Nanobody design against a Mycobacteroides DUF4333 protein

The target is a DUF4333 domain-containing protein from Mycobacteroides, and the sequence used here may be a single domain of it. The site spans a helix near the N-terminus, the loop before it, and a strand near the C-terminus.

Target sequence: MAEIPKSQLESDLKQAIKAKTGTSMRTVECKGPLKGQIGFKQYCVATAETDGSSAGVEVTATSVKGDGIDYDIEFVPAS

Starting nanobody (VHH): EVQLVESGGGLVQAGGSLRLSCVASGITIKDDTLAWYRQPPGNERDWVATILPYGTNYADSVKGRFTVSRDNAKNTLYLQMNSLEPEDTATYYCWDVMADIWGQGTLVTVSS

Co-folded model of the target and the binder:
């Protein structure tokens, strides 16, 4: 897969954050797509549904497959 | 009624492998977000891995050893566990995040 487009990445990240942390996100806004290059980093901002607080999310591609891209999620200070 | 049922747990020696299954009924899991969690004895549930429509992610402690997958024809989520260590001993649960449905769990015991 060459990339996960921006809107699809944002949708996936809402679910990935909920799966990992149990926290529902109101929005996830990414700067762009996640390119299918191991080590590629994308930056996003996630806003929590409960209190509207925001956190930065760093997404790192770790594996590239024909039908998807595996990635790591790290919460980072918003920039 | 919607159910997730885990199976494939058991006793295995350190360094061994197991494959867990999570069979869904009453819902179709295609395109759902599903996760594996584990609860070590006397501890809280810890996140293990997530499968999403466009990718997967893994806890640091299991990367390179565990692989999550799904078989849509069988409506089943899998967790392939390799290079098992005693620290992997836990009850393993599957969770359909979108439906908010948990399975009952399957016990994995890894002996040294």
């Amino acid at each position: 897969m060459a990339e996960i487009p921006k809107s699809q990445l944002e949708s996936d990240l809402k679910q990935a954050i909920k799966a990992k942390t149990g926290t529902s996100m109101r929005t996830v806004e990414c700067k762009g797509p996640l390119k299918g290059q191991i080590g590629f980093k994308q930056y996003c901002v996630a806003t929590a549904e409960t209190d509207g607080s925001s956190a930065g999310v760093e997404v790192t591609a770790t594996s590239v497959k024909g039908d998807g891209i595996d990635y790591d999620i790290e919460f980072v200070p918003a920039s | 009624e919607v159910q997730l049922v885990e199976s494939g747990g058991g006793l295995v020696q350190a360094g061994g492998s197991l494959r867990l299954s999570c069979v869904a009924s009453g819902i179709t899991i295609k395109d759902d977000t599903l996760a594996w969690y584990r609860q070590p004895p006397g501890n809280e549930r810890d996140w293990v891995a997530t499968i999403l429509p466009y990718g997967t992610n893994y806890a640091d402690s299991v990367k390179g050893r565990f692989t999550v997958s799904r078989d849509n024809a069988k409506n089943t989520l899998y967790l392939q566990m390799n290079s098992l260590e005693p620290e992997d001993t836990a009850t393993y649960y599957c969770w359909d995040v979108m439906a908010d449905i948990w399975g009952q769990g399957t016990l994995v015991t890894v002996s040294s």

All structures and outcomes here are computed predictions about the interface, and none has been tested by experiment. Residues are numbered sequentially along each chain, not by an antibody scheme.

In the starting model, the binder's CDR2 bridges the site. Its Leu52 lies on the helix, Tyr54 reaches the N-terminal loop, and the backbones of Tyr54 and Thr56 hydrogen-bond to the strand. Framework residues Tyr37 and Trp47 and CDR3 residues Trp95 and Val97 meet the far end of the helix, while framework Lys63 forms a salt bridge with target Asp72. Each candidate is compared with the parent sequence, meaning the best design up to that point.

1. With tryptophan in place of Tyr54 in CDR2, predicted affinity is about unchanged, and tyrosine stays. The indole covers the same target residues, Met1, Ile4, Gln8 and Asp12, and the backbone keeps its hydrogen bonds to Asp12 and Ile69. Binder Gly55 gains a backbone bond to target Asp12, while binder Trp95 leaves target Lys18. A larger ring seems to fit without adding anything.

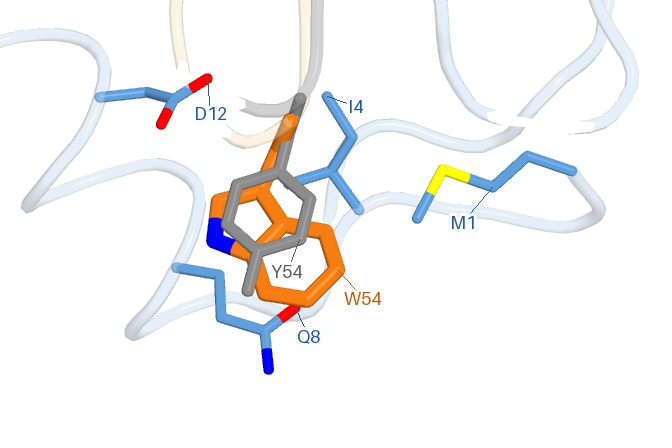
Tryptophan (orange) in place of Tyr54 (gray), with target Met1, Ile4, Gln8 and Asp12 in blue. Dashes in these pictures mark polar contacts in a single prediction; the text follows the consensus of the predictions, so the two can differ.

2. Phenylalanine in place of Tyr54 is strongly disfavored by the calculation and is dropped. The edit removes only a hydroxyl, yet the model no longer places the nanobody reliably. Tyrosine's hydrogen bonds to the target run through its backbone here, so the contacts do not explain the loss.

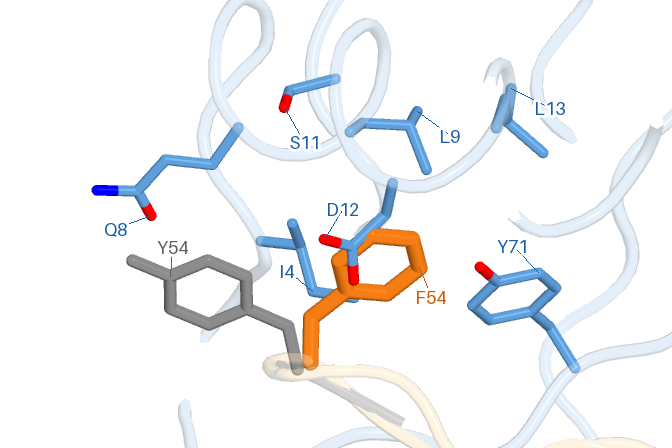
Phenylalanine in place of Tyr54, laid onto the earlier pose beside target Ile4, Gln8, Asp12 and Tyr71.

3. Lysine in place of Gly55 in CDR2 makes predicted affinity fall sharply, so glycine stays. Glycine only grazes target Asp12 and Ile69, and the candidate has no dependable bound structure. A long side chain may crowd this spot between helix and strand, or the loop may need glycine's backbone freedom.

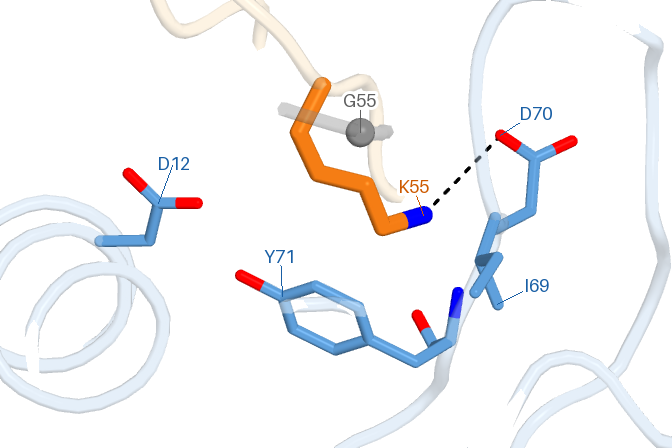
Lysine in place of Gly55, with target Asp12, Ile69, Asp70 and Tyr71.

4. Lysine in place of Leu52 in CDR2 scores far below the parent sequence and is discarded. Leucine rests against Asp12, Gln15 and Ala16 of the target helix, whereas lysine yields no trustworthy docking. Burying a charge there probably costs more than the nearby Asp12 can repay.

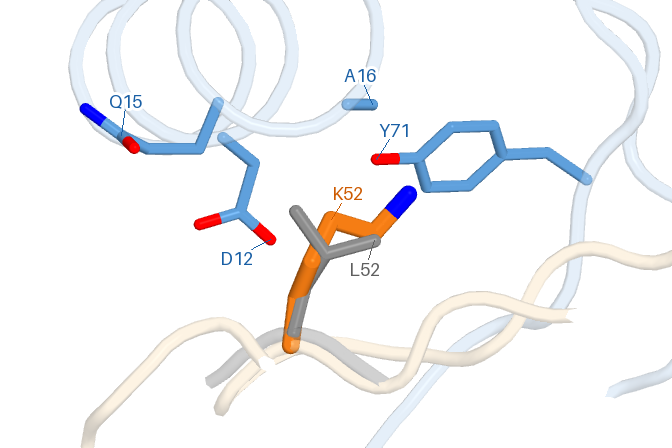
Lysine in place of Leu52, laid onto the earlier pose beside target Asp12, Gln15, Ala16 and Tyr71.

5. For glycine in place of Pro53 in CDR2, the predicted effect is negative, and proline is retained. A faint contact with target Asp12 gives way to one with Asp67, and binder Tyr54 loses its packing and backbone hydrogen bond with Asp12. A more flexible loop may hold its neighboring residues less well.

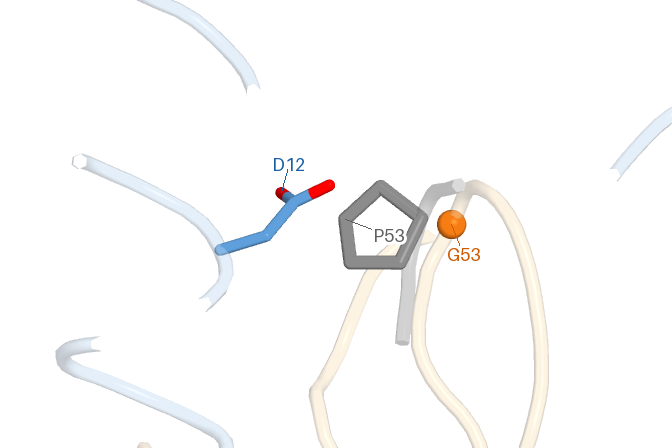
Glycine in place of Pro53, near target Asp12.

6. Proline in place of Leu52 is predicted to diminish binding and is not kept. Proline still meets target Asp12 but no longer reaches Gln15 or Ala16. Binder Thr50 picks up Ala16, but binder Tyr54 parts from Asp12, and binder Tyr37 loses its bond to the backbone of target Lys20. The short, rigid ring appears to cover the helix less fully than leucine.

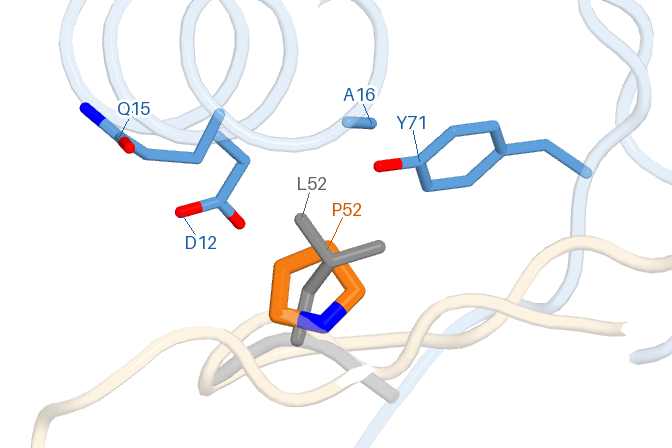
Proline in place of Leu52, with target Asp12, Gln15, Ala16 and Tyr71.

7. With serine in place of Thr56 in CDR2, predicted affinity rises, and the candidate becomes the parent sequence. Serine keeps the side-chain hydrogen bond to target Asp70 and the backbone pairing with Tyr71, and its backbone now also bonds to Asp70. Binder Tyr54 gives up its packing against target Asp12. Removing threonine's methyl group may let the loop settle closer to the strand.

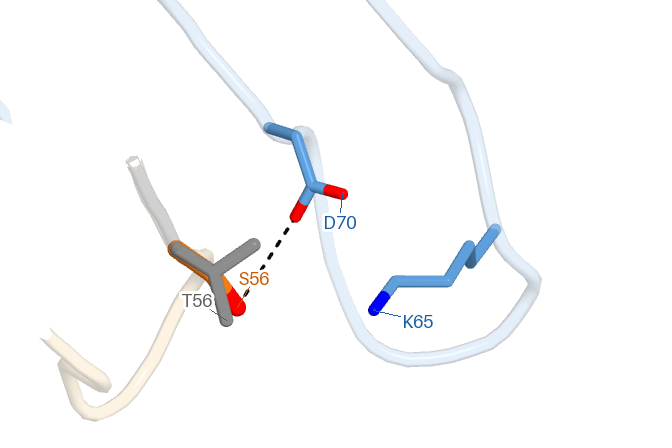
Serine in place of Thr56, beside target Lys65 and Asp70.

8. Tyrosine in place of Gly55 scores below the parent sequence and is set aside. Where glycine skims target Ile69 and Asp70, tyrosine lies against Ala16, Asp70 and Tyr71 and bonds to the Tyr71 backbone. Binder Thr33 and Asn57 also gain hydrogen bonds. However, binder Leu52 loses target Ala16, and binder Tyr54 trades target Met1 and Ile4 for Asp67. The new contacts seem to displace more valuable ones.

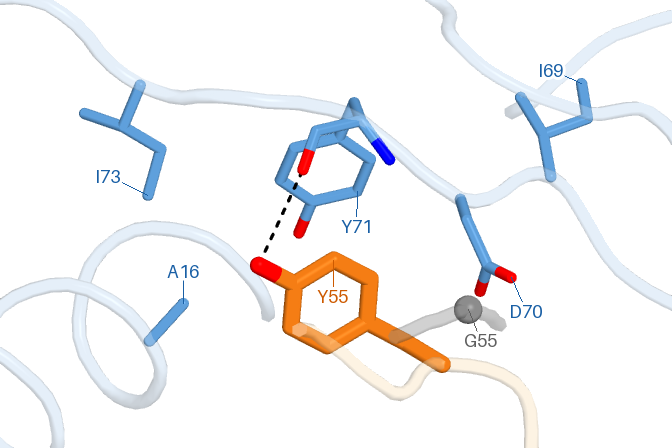
Tyrosine in place of Gly55, with target Ala16, Ile69, Asp70, Tyr71 and Ile73.

9. Phenylalanine in place of Tyr54, now alongside Ser56, has a large negative predicted effect, and tyrosine remains. The backbone bond to target Ile69 survives, but the ring sits against Gln8 and Asp12 and leaves Met1 and Ile4. Losing that nonpolar patch is a plausible cause.

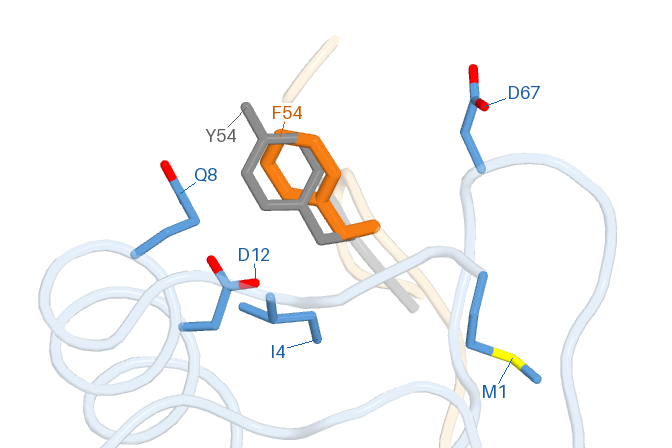
Phenylalanine in place of Tyr54, with target Met1, Ile4, Gln8, Asp12 and Asp67.

10. Lysine in place of Tyr58 in CDR2 leaves predicted affinity about level and is not adopted. Tyrosine brushes target Asp70, and lysine brushes Asp72 without forming a salt bridge. Binder Tyr54 regains its packing with target Asp12. Position 58 appears peripheral, so merely placing a positive charge near the acidic strand brings no evident gain.

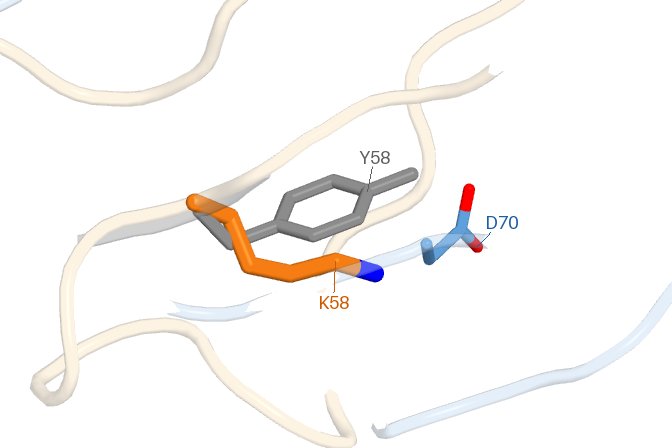
Lysine in place of Tyr58, near target Asp70.

11. Arginine in place of Pro53 is favored by the calculation and joins Ser56 in the parent sequence. Proline lightly touches target Asp12 and Asp67, arginine only grazes Asp67, and binder Ser56 loses its side-chain bond to target Asp70. These contacts do not account for the gain. Longer-range attraction to the acidic surroundings, which glycine could not offer, is one possibility.

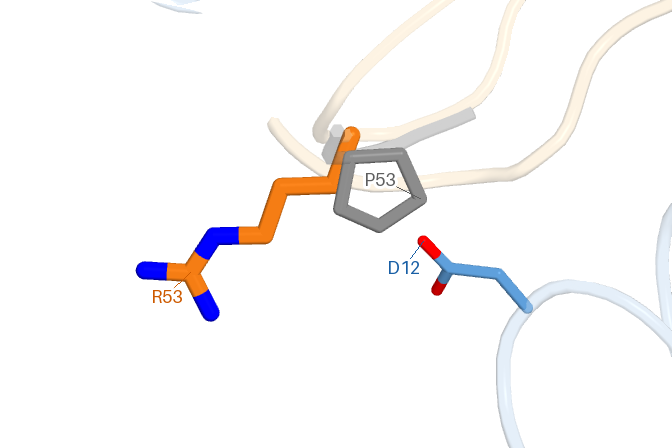
Arginine in place of Pro53, near target Asp12.

12. Phenylalanine in place of Tyr54, with Arg53 present, scores about even with the parent sequence, which stands. This time the ring keeps tyrosine's contacts with target Met1, Ile4 and Gln8, and the backbone bond to Ile69 holds. The cost of removing the hydroxyl apparently depends on the rest of the loop.

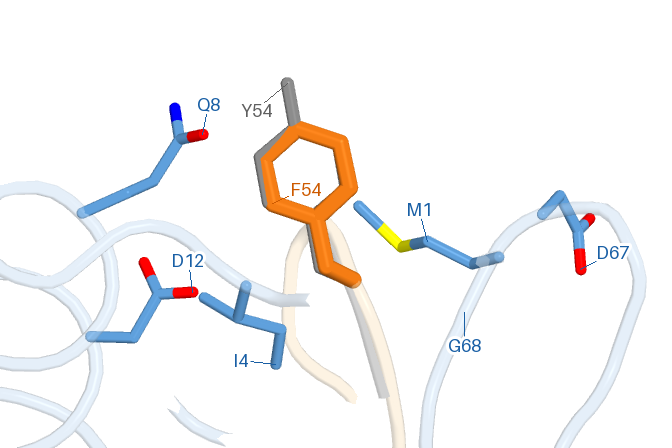
Phenylalanine in place of Tyr54, with target Met1, Ile4, Gln8, Asp12, Asp67 and Gly68.

13. With leucine in place of Tyr54, predicted affinity falls steeply, and the edit is dropped. Leucine holds target Ile4 and the backbone bond to Ile69 but misses Met1 and Gln8, and binder Leu52 loses target Gln15. New hydrogen bonds from binder Arg53 and Ser56 to target Gln8 and Asp70, respectively, do not compensate. The branched side chain is probably too short to span the patch.

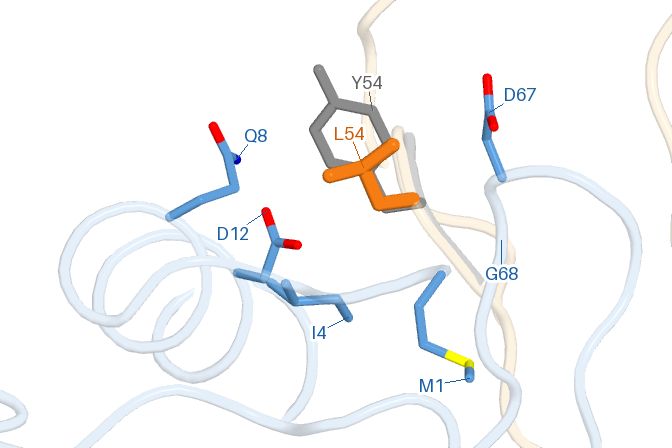
Leucine in place of Tyr54, among target Met1, Ile4, Gln8 and Asp12.

14. Methionine in place of Tyr54 has a roughly neutral predicted effect and is not carried forward. Like tyrosine, it reaches target Met1, Ile4 and Gln8 and pairs with the Ile69 backbone. Set against leucine, this suggests that reach matters more here than an aromatic ring.

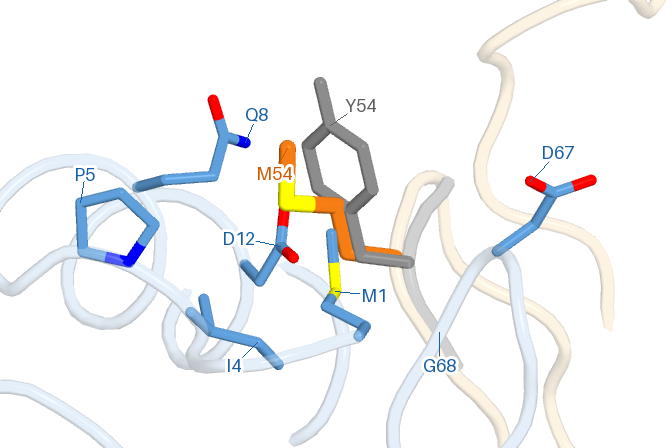
Methionine in place of Tyr54, among target Met1, Ile4, Pro5, Gln8 and Asp12.

15. Aspartate in place of Ser56 is predicted to diminish binding greatly, so serine stays. The backbone bonds to target Asp70 and Tyr71 persist, and a salt bridge forms with target Lys65. However, the new carboxylate sits close to that of Asp70, and their repulsion likely outweighs the bridge.

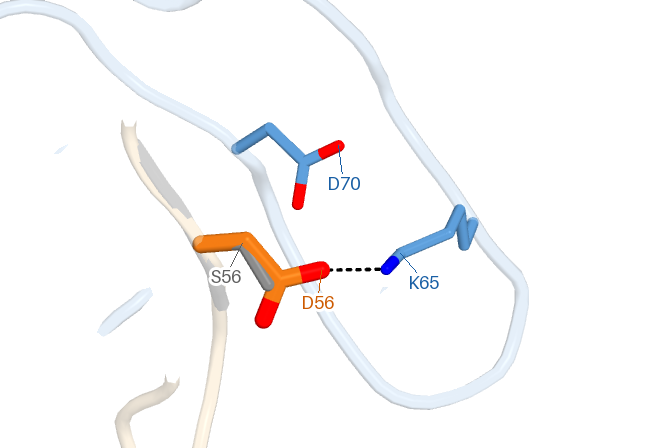
Aspartate in place of Ser56, beside target Lys65 and Asp70.

16. Glycine in place of Ala35 in CDR1 is neither favored nor disfavored by the calculation, and alanine remains. A slight touch on target Ala19 disappears, as do binder Trp95's contact with that residue and binder Tyr37's bond to the backbone of target Lys20. This end of the interface seems to tolerate small losses.

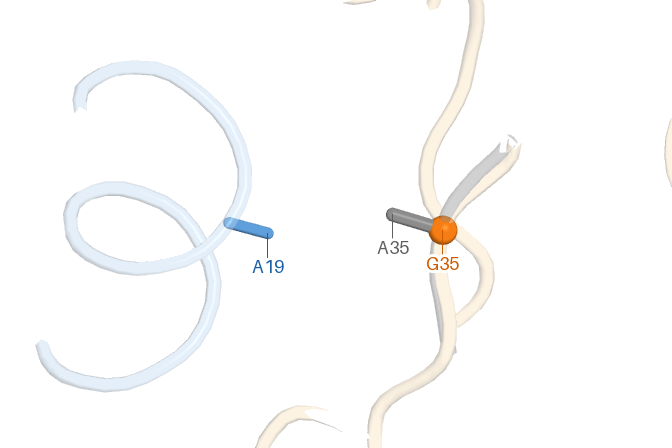
Glycine in place of Ala35, near target Ala19.

17. Valine in place of Asn57 in CDR2 is predicted to boost binding and enters the parent sequence. Asparagine scarcely meets target Ala16, Tyr71 and Ile73, whereas valine nestles against Tyr71 and Ile73. Binder Tyr54 also gains a side-chain hydrogen bond to target Gln8 and a backbone bond to Asp12. A nonpolar, strand-favoring residue plausibly suits this hydrophobic surface and steadies the adjoining loop.

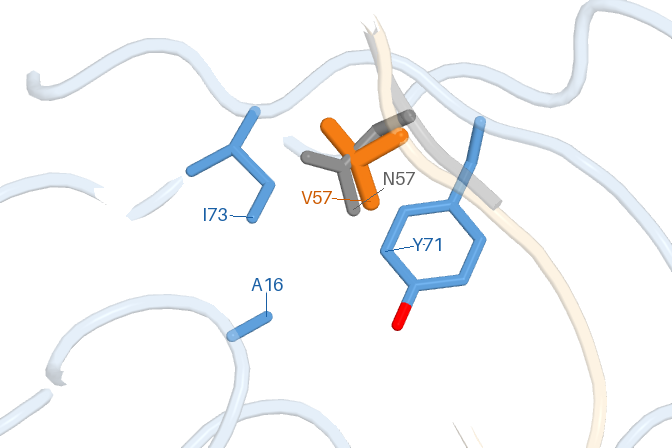
Valine in place of Asn57, with target Ala16, Tyr71 and Ile73.

18. Arginine in place of Leu52 scores far below the parent sequence and is discarded. Leucine covers target Asp12, Gln15 and Ala16, but with arginine the model finds no convincing complex. As with lysine, a long charged side chain seems ill suited to this close fit against the helix.

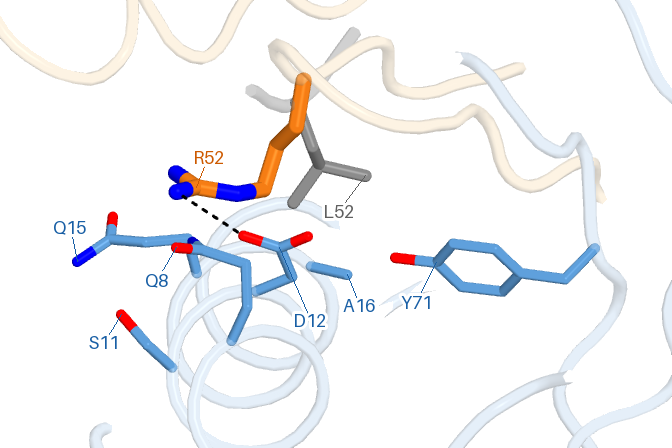
Arginine in place of Leu52, with target Gln8, Asp12, Gln15, Ala16 and Tyr71.

19. With phenylalanine in place of Tyr54, now that Val57 is present, predicted affinity holds about steady, and tyrosine is kept. The ring still lies against target Met1, Ile4 and Gln8, with the backbone bonds to Asp12 and Ile69 intact. Only the hydroxyl's bond to Gln8 goes, which suggests that it contributes little in this setting.

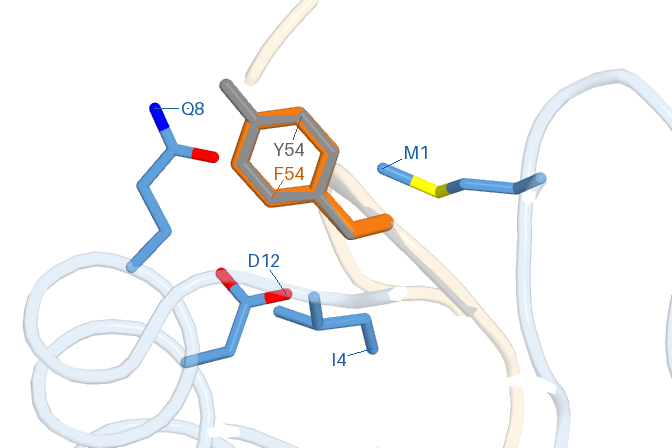
Phenylalanine in place of Tyr54, with target Met1, Ile4, Gln8 and Asp12.

The best design overall is candidate 17, which carries arginine in place of Pro53, serine in place of Thr56 and valine in place of Asn57. It scores far above the starting nanobody, and its interface is predicted with confidence.

Final sequence: EVQLVESGGGLVQAGGSLRLSCVASGITIKDDTLAWYRQPPGNERDWVATILRYGSVYADSVKGRFTVSRDNAKNTLYLQMNSLEPEDTATYYCWDVMADIWGQGTLVTVSS

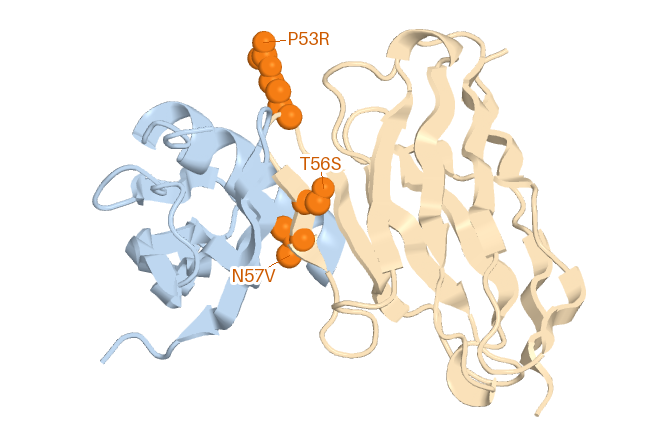
The final complex, with the target in pale blue, the binder in pale orange, and the edited side chains Arg53, Ser56 and Val57 as orange spheres.

The predictions favor a binder whose CDR2 pairs with the target backbone at Ile69 and Tyr71 while covering the nonpolar surfaces nearby. That means leucine at binder position 52 against the helix, and valine at 57 against target Tyr71 and Ile73. Position 54 needs enough reach to span target Met1, Ile4 and Gln8. Tyrosine does so in every parent sequence, tryptophan and methionine match it where tried, and phenylalanine matches it only once Arg53 is present. Between these anchors, the calculation prefers arginine at 53, glycine at 55 and a small, neutral serine at 56. Binder Thr33, Tyr37, Trp47, Thr50, Trp95, Val97 and Met98 line the helix and Lys63 pairs with target Asp72, though no candidate edits them.

The predictions argue against lysine, arginine or proline at 52, glycine at 53, a short side chain such as leucine at 54, bulk at 55, and a negative charge at 56 beside target Asp70.